User: The target is a Ner winged helix-turn-helix DNA-binding domain-containing protein from Bacillota: MKPNEILAALLLKNHRPVEIARKLKIGRSAISNVIYGRSKSRKVQEEIAGIIGKTVEEIWPVMAA

The starting binder is a nanobody: QLQLVESGGGLVQPGGSLRLSCEASGFIADDSLEGWYRQAPGKQRELVAFILDSGSTIYADSVKGRFTISRDNAKNTVYLQMNSLRPEDTAIYYCAAVRFDDTDFEDYWGKGTPVTVSS

Predicted complex (target, then binder):
């Protein structure tokens, strides 16, 4: 998915990146870095995937390398 | 500065239609999401419809098949066509743009246009 598609999916589920950062007790930039593909934190990826209702591989299909 | 101006709200009977317009004055960054939220009294605001820079659209389940979002890039305007309106669609409808500010996501909101669906 493209970054703004991920954001739209989160907003559709009434979640914002700042709420995810608070739940995981990490910085907001860590969330945006994963959304924009600058970082591959599995913990963050799985949290986002769980909210959206997709698998990590459905959201980031090219990261498996 | 980016300013978003909504128009087209009003009072309409159930089953009726309205078309909302949102004209942006100023710069909208690449990768921004443009669209509509709504908020009924005593409720959390909710996403209604967004259109991405790719042209892809996202709709809330409650409005799918009844609402259509579109964009006229030449006029820098986003439209929300609302058909088959129901009393539960009554809310203030906000035009919004969501952009990334390298450290966080920022929302820009219009002042809102009220829509009332009642007989």

What is the site like?

Model: It is mostly helical. The target offers hydrophobic surface at Leu7, Ala8, Leu11, Leu12, Pro17 and Tyr36, polar groups at Asn4, Glu5, Asn14 and Ser32, and positive charge at Arg16, Arg28 and Arg38. All structures and binding effects here are inferred by computation, not measured. Numbering is sequential along each chain, not by an antibody scheme.

User: What does Ile58Gly + Thr103Ile do to the starting nanobody?

Model: It gives a far better predicted binder, which becomes the parent sequence. The starting nanobody cannot be placed reliably, whereas now Ile103 in CDR3 rests against target Pro17, Arg28 and Ser32. Gly58 in CDR2 makes no lasting contact. The added hydrophobic surface may anchor CDR3, though either substitution could be responsible.

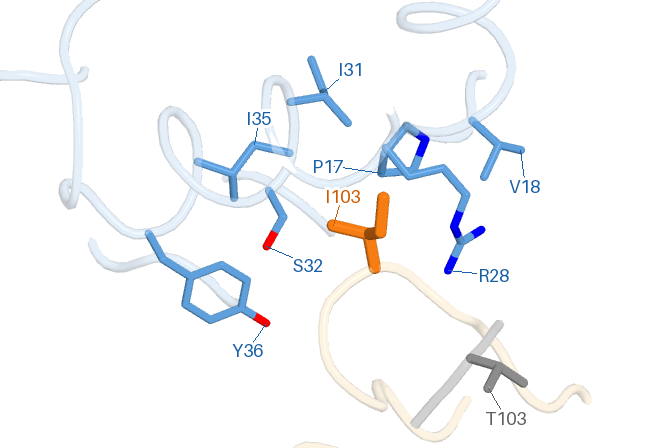
Thr103Ile near target Pro17, Arg28 and Ser32, with the old binder overlaid on the new pose (old side chain gray, new orange, target blue). In every panel, a dashed line is a polar contact in that particular model; the discussion ignores those that don't recur across predictions.

User: What about Leu33Ile + Phe105Ile?

Model: It underperforms the parent sequence in silico. In CDR3, Phe105 spans target Leu7, Leu11, Arg16 and Pro17, while Ile105 reaches only Pro17. Ile33 in CDR1 keeps target Ala8 and adds Asn4 and Leu7, apparently without making up for the missing ring.

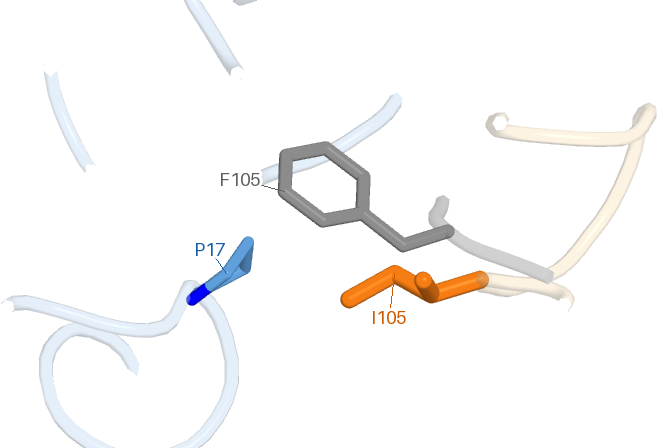
Phe105Ile beside target Pro17, with the old binder overlaid on the new pose.

User: And Tyr59Arg + Val98Ile?

Model: This pair is predicted to weaken binding. Position 59 in CDR2 still grazes target Leu12, and position 98 in CDR3 still meets Leu11, so the local contacts explain little. Elsewhere, binder Asp31 and Ser56 lose their hydrogen bonds to target Asn4 and Glu5.

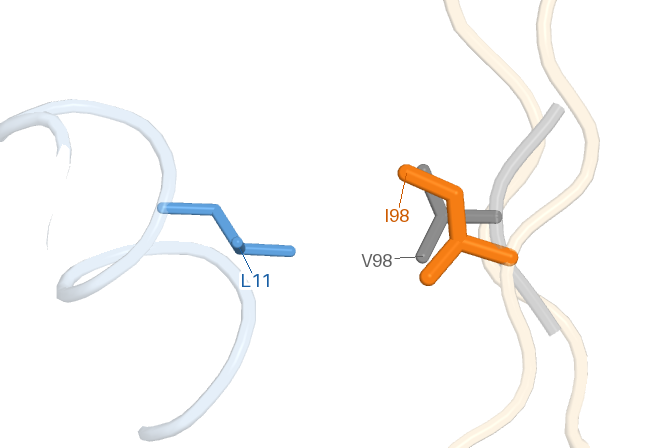
Val98Ile beside target Leu11.

User: How does Phe100Tyr + Asp102Met fare?

Model: It is a far poorer predicted binder. In CDR3, Phe100 lies against target Asn4, Leu7 and Leu11, but tyrosine moves to target Ser32 and Tyr36, hydrogen-bonding to the serine. Met102 gives up aspartate's hydrogen bonds to those same residues for a backbone bond to target Arg38. The new bonds seem poor compensation for uncovering the leucines.

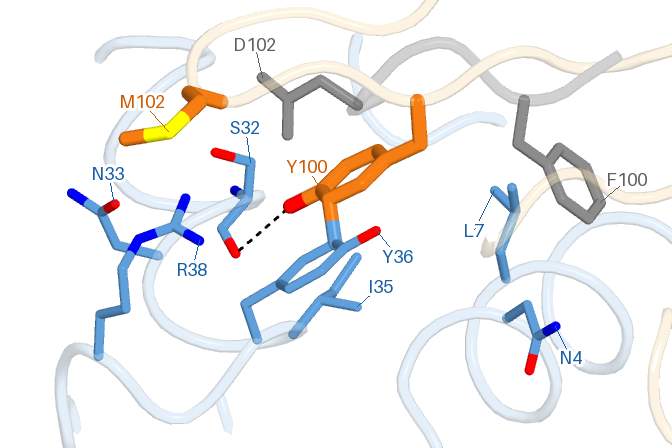
Phe100Tyr + Asp102Met with target Asn4, Leu7, Ser32, Tyr36 and Arg38.

User: What happens with Val98Ile + Asp102Gly?

Model: The design underperforms in silico. Gly102 loses the hydrogen bonds to target Ser32 and Tyr36, the binder shifts, and position 98 moves from target Leu11 to Leu7. Replacing a polar anchor with flexible glycine may loosen CDR3.

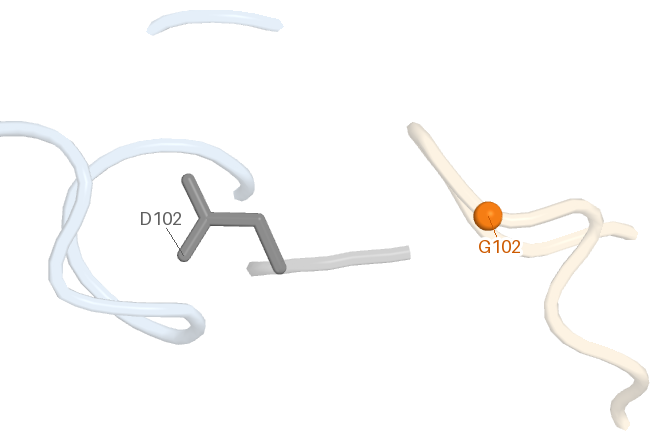
Asp102Gly, with the old binder overlaid on the new pose.

User: And Phe105Ile + Asp107Glu?

Model: Binding is predicted to weaken. Glu107 in CDR3 preserves the salt bridge to target Arg16, but Ile105 retains only target Leu11. The smaller side chain at 105 is the likelier cause.

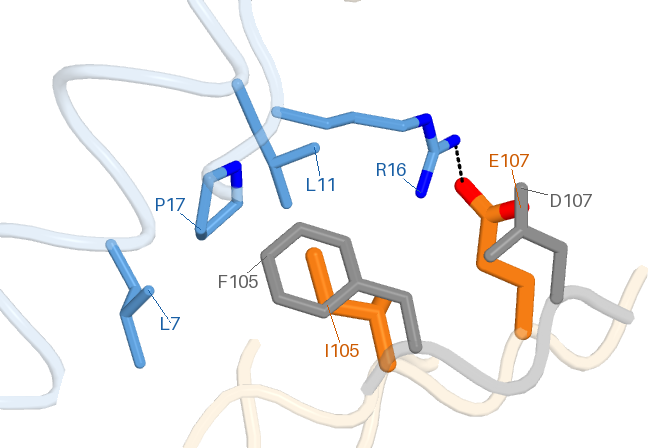
Phe105Ile + Asp107Glu with target Leu7, Leu11, Arg16 and Pro17.

User: What about Leu52Phe + Asp107Glu?

Model: It is a poorer predicted binder. Phe52 in CDR2 covers target Asn4, Glu5 and Ala8 as leucine does, and Glu107 still pairs with target Arg16. However, binder Asp31 loses target Asn4, and Phe100 loses target Leu11, so the larger side chains may disturb neighboring contacts.

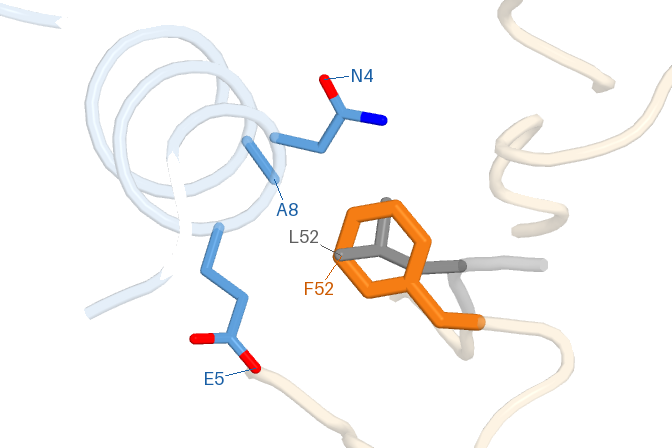
Leu52Phe beside target Asn4, Glu5 and Ala8.

User: How does Phe50Val + Asp104Tyr compare?

Model: It underperforms the parent sequence in silico. Val50 in CDR2 keeps the ring's contacts with target Ala8 and Leu12. In CDR3, Asp104 forms a salt bridge with target Arg28, whereas neutral Tyr104 finds no stable partner, which plausibly contributes.

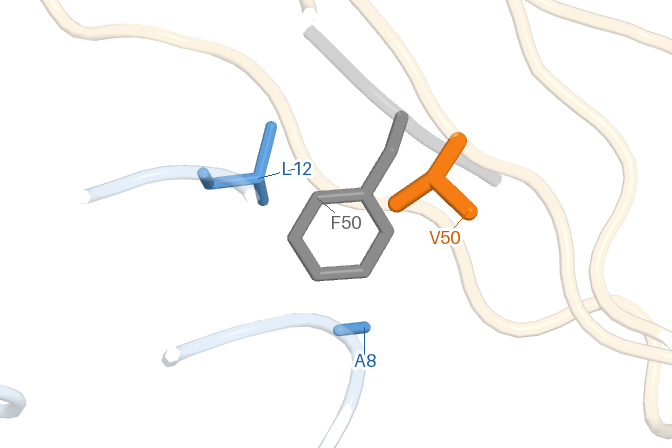
Phe50Val beside target Ala8 and Leu12.

User: And Ser56Lys + Asp104Arg?

Model: These substitutions are predicted to weaken binding. Lys56 in CDR2 replaces a hydrogen bond to target Glu5 with a salt bridge, but Arg104 loses the bridge to target Arg28, and the binder repositions. Position 104 appears to suit a negative charge.

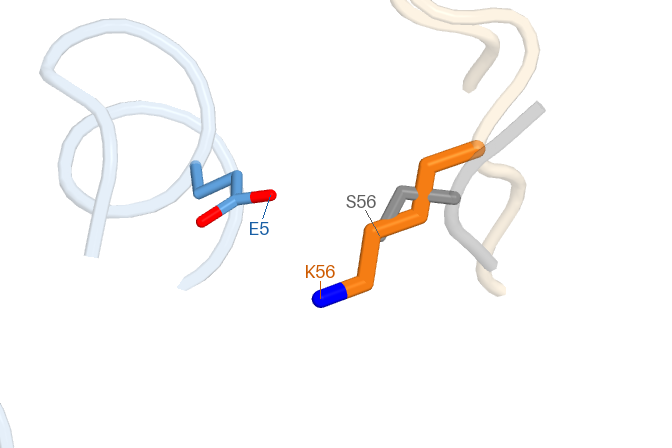
Ser56Lys beside target Glu5.

User: What does Asp31Leu + Asp102Glu do?

Model: It makes a poorer predicted binder. Leu31 in CDR1 only brushes target Asn4, where aspartate forms a hydrogen bond. Glu102 stays near target Ser32 and Tyr36 and gains a salt bridge to Arg38, yet binder Ile103 comes away from target Pro17 and Ser32. The longer acid may pull the loop out of place.

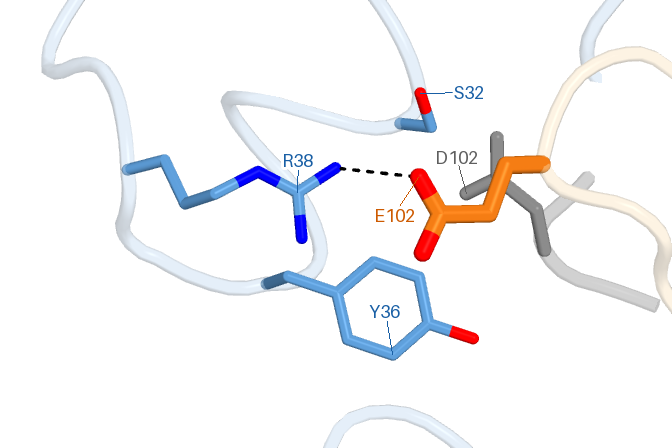
Asp102Glu with target Ser32, Tyr36 and Arg38.

User: What about Ile28Leu + Asp101Arg?

Model: This design outperforms the parent sequence in silico and replaces it. Neither position 28 in CDR1 nor 101 in CDR3 touches the target consistently, before or after, so the contacts do not explain the gain.

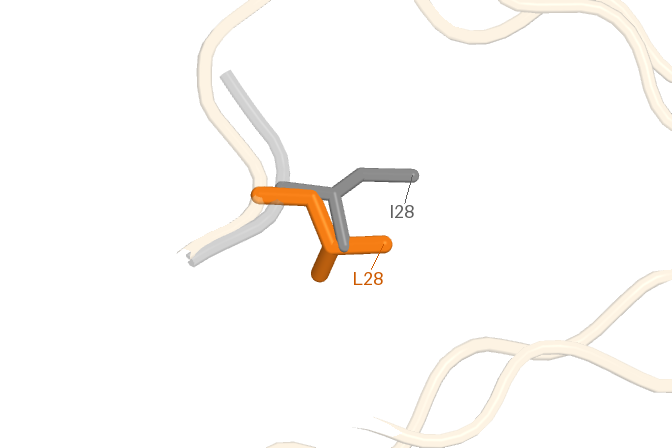
Ile28Leu, with no target residue near enough to draw.

User: And Asp31Ile + Ser56Val?

Model: The pair is predicted to strengthen binding and is carried forward. Ile31 drops the hydrogen bond to target Asn4, and Val56 packs against target Glu5 instead of hydrogen-bonding to it. Binder Val98 also loses target Leu11. Those hydrogen bonds seem dispensable, perhaps because exposed polar groups bond about as well with water.

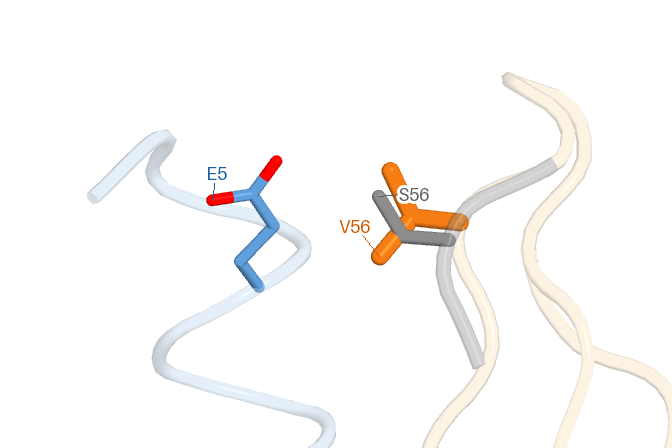
Ser56Val beside target Glu5.

User: How does Ser32Asn + Val98Ile in the binder fare?

Model: It is a better predicted binder and becomes the parent sequence. Asn32 in CDR1 skims target Asn4, as serine does. Ile98 lightly reaches target Leu11 and Arg16, where valine has no stable contact. Val98Ile also appears in designs that underperform, so either its effect depends on context or Asn32 supplies the gain.

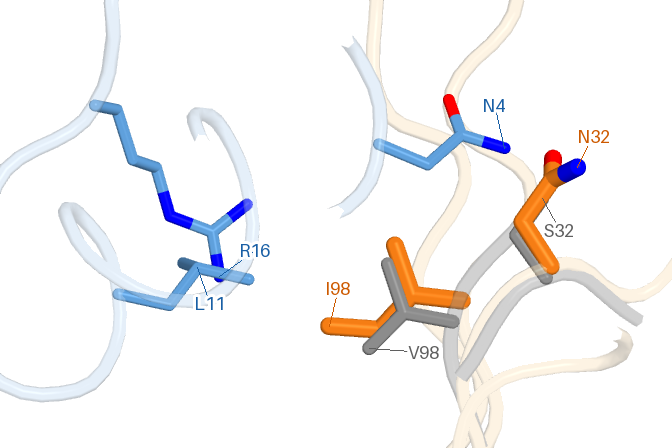
Ser32Asn + Val98Ile with target Asn4, Leu11 and Arg16.

User: What happens with Arg99Glu + Phe105Ile?

Model: Binding is predicted to weaken greatly. Ile105 holds target Leu11 and Arg16 but loses Leu7 and Pro17, again covering less than phenylalanine. Position 99 in CDR3 has no persistent target contact either way, although its charge reversal could matter indirectly.

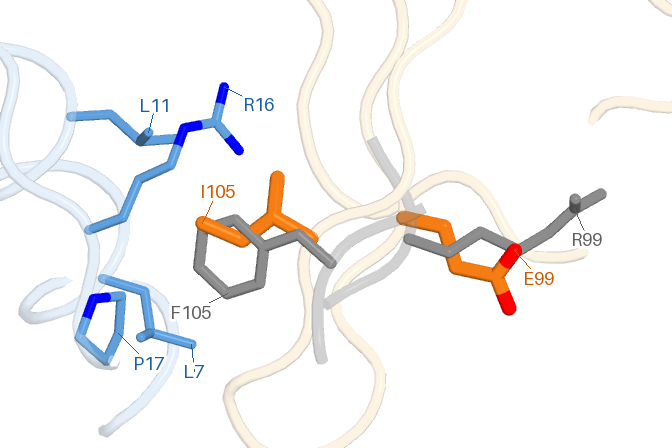
Arg99Glu + Phe105Ile with target Leu7, Leu11, Arg16 and Pro17.

User: And Leu33Tyr + Ile98Trp?

Model: It underperforms by a wide margin in silico. Tyr33 extends from target Ala8 to Leu11 and Leu12, and Trp98 presses more fully on Leu11. Meanwhile, binder Gln44, Leu47 and Phe50 lose target Asn14, Leu11 and Ala8, respectively. The bulky rings probably crowd out existing contacts.

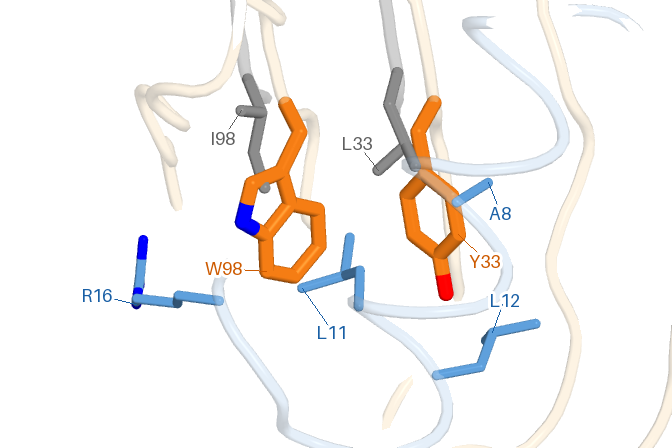
Leu33Tyr + Ile98Trp with target Ala8, Leu11, Leu12 and Arg16.

User: What about Phe50Val + Asp107Val?

Model: It is a poorer predicted binder. Val50 keeps target Leu12 but loses Ala8, and uncharged Val107 cannot form the salt bridge to target Arg16. Either loss could account for the result.

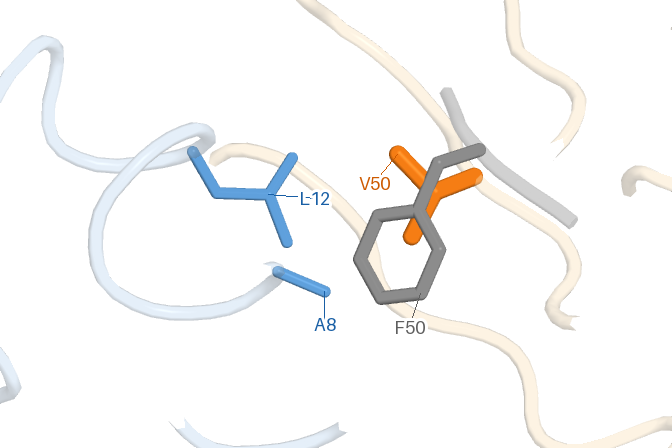
Phe50Val beside target Ala8 and Leu12.

User: How does Tyr59Lys + Phe100Gln compare?

Model: It is a far poorer predicted binder and cannot be placed reliably on the target. In the parent sequence, Tyr59 only grazes target Leu12, while Phe100 covers target Asn4, Leu7 and Leu11. Exchanging that ring for a polar amide is the likelier cause, though there are no dependable new contacts to compare.

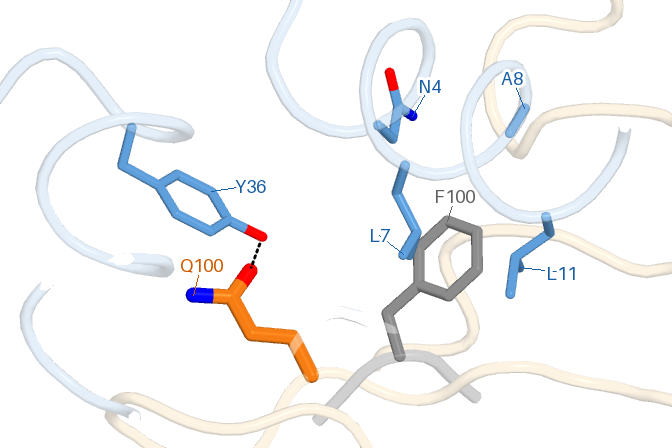
Phe100Gln with target Asn4, Leu7, Ala8, Leu11 and Tyr36.

User: Which design is best overall?

Model: The one carrying Ile28Leu + Asp31Ile + Ser32Asn + Ser56Val + Ile58Gly + Val98Ile + Asp101Arg + Thr103Ile. It is a far better predicted binder than the starting nanobody, with a confidently modelled interface: QLQLVESGGGLVQPGGSLRLSCEASGFLADINLEGWYRQAPGKQRELVAFILDSGVTGYADSVKGRFTISRDNAKNTVYLQMNSLRPEDTAIYYCAAIRFRDIDFEDYWGKGTPVTVSS

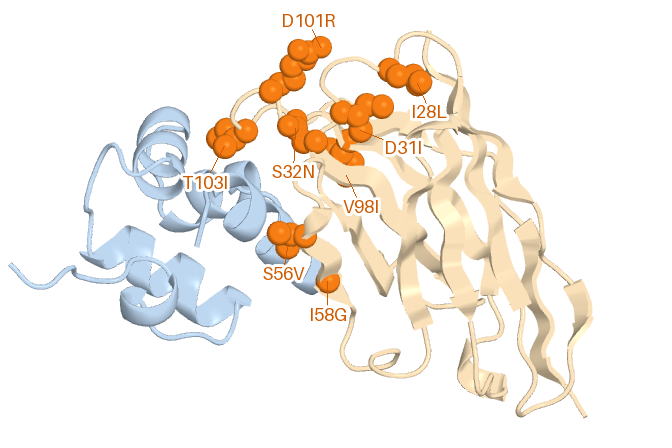
The final complex, with the target pale blue, the binder pale orange and the substituted side chains as orange spheres.

User: What does this target want from a binder?

Model: The predictions favor hydrophobic cover for the target helix from Asn4 to Leu12. Binder Phe100 and Phe105 lie over target Leu7 and Leu11, supported along the helix by Leu33, Phe50, Leu52, Val56 and framework Leu47. Binder Ile103 adds packing around target Pro17.

They also favor aspartates in CDR3: Asp102 hydrogen-bonds to target Ser32 and Tyr36, Asp104 pairs with target Arg28, and Asp107 with target Arg16. Framework Gln44 adds a hydrogen bond to target Asn14.

They disfavor replacing the binder's phenylalanines at 50, 100 or 105, changing those aspartates, even to glutamate at 102 or 107, and adding large rings at 33, 52 or 98. Because the substitutions come in pairs, each single-position preference remains an inference.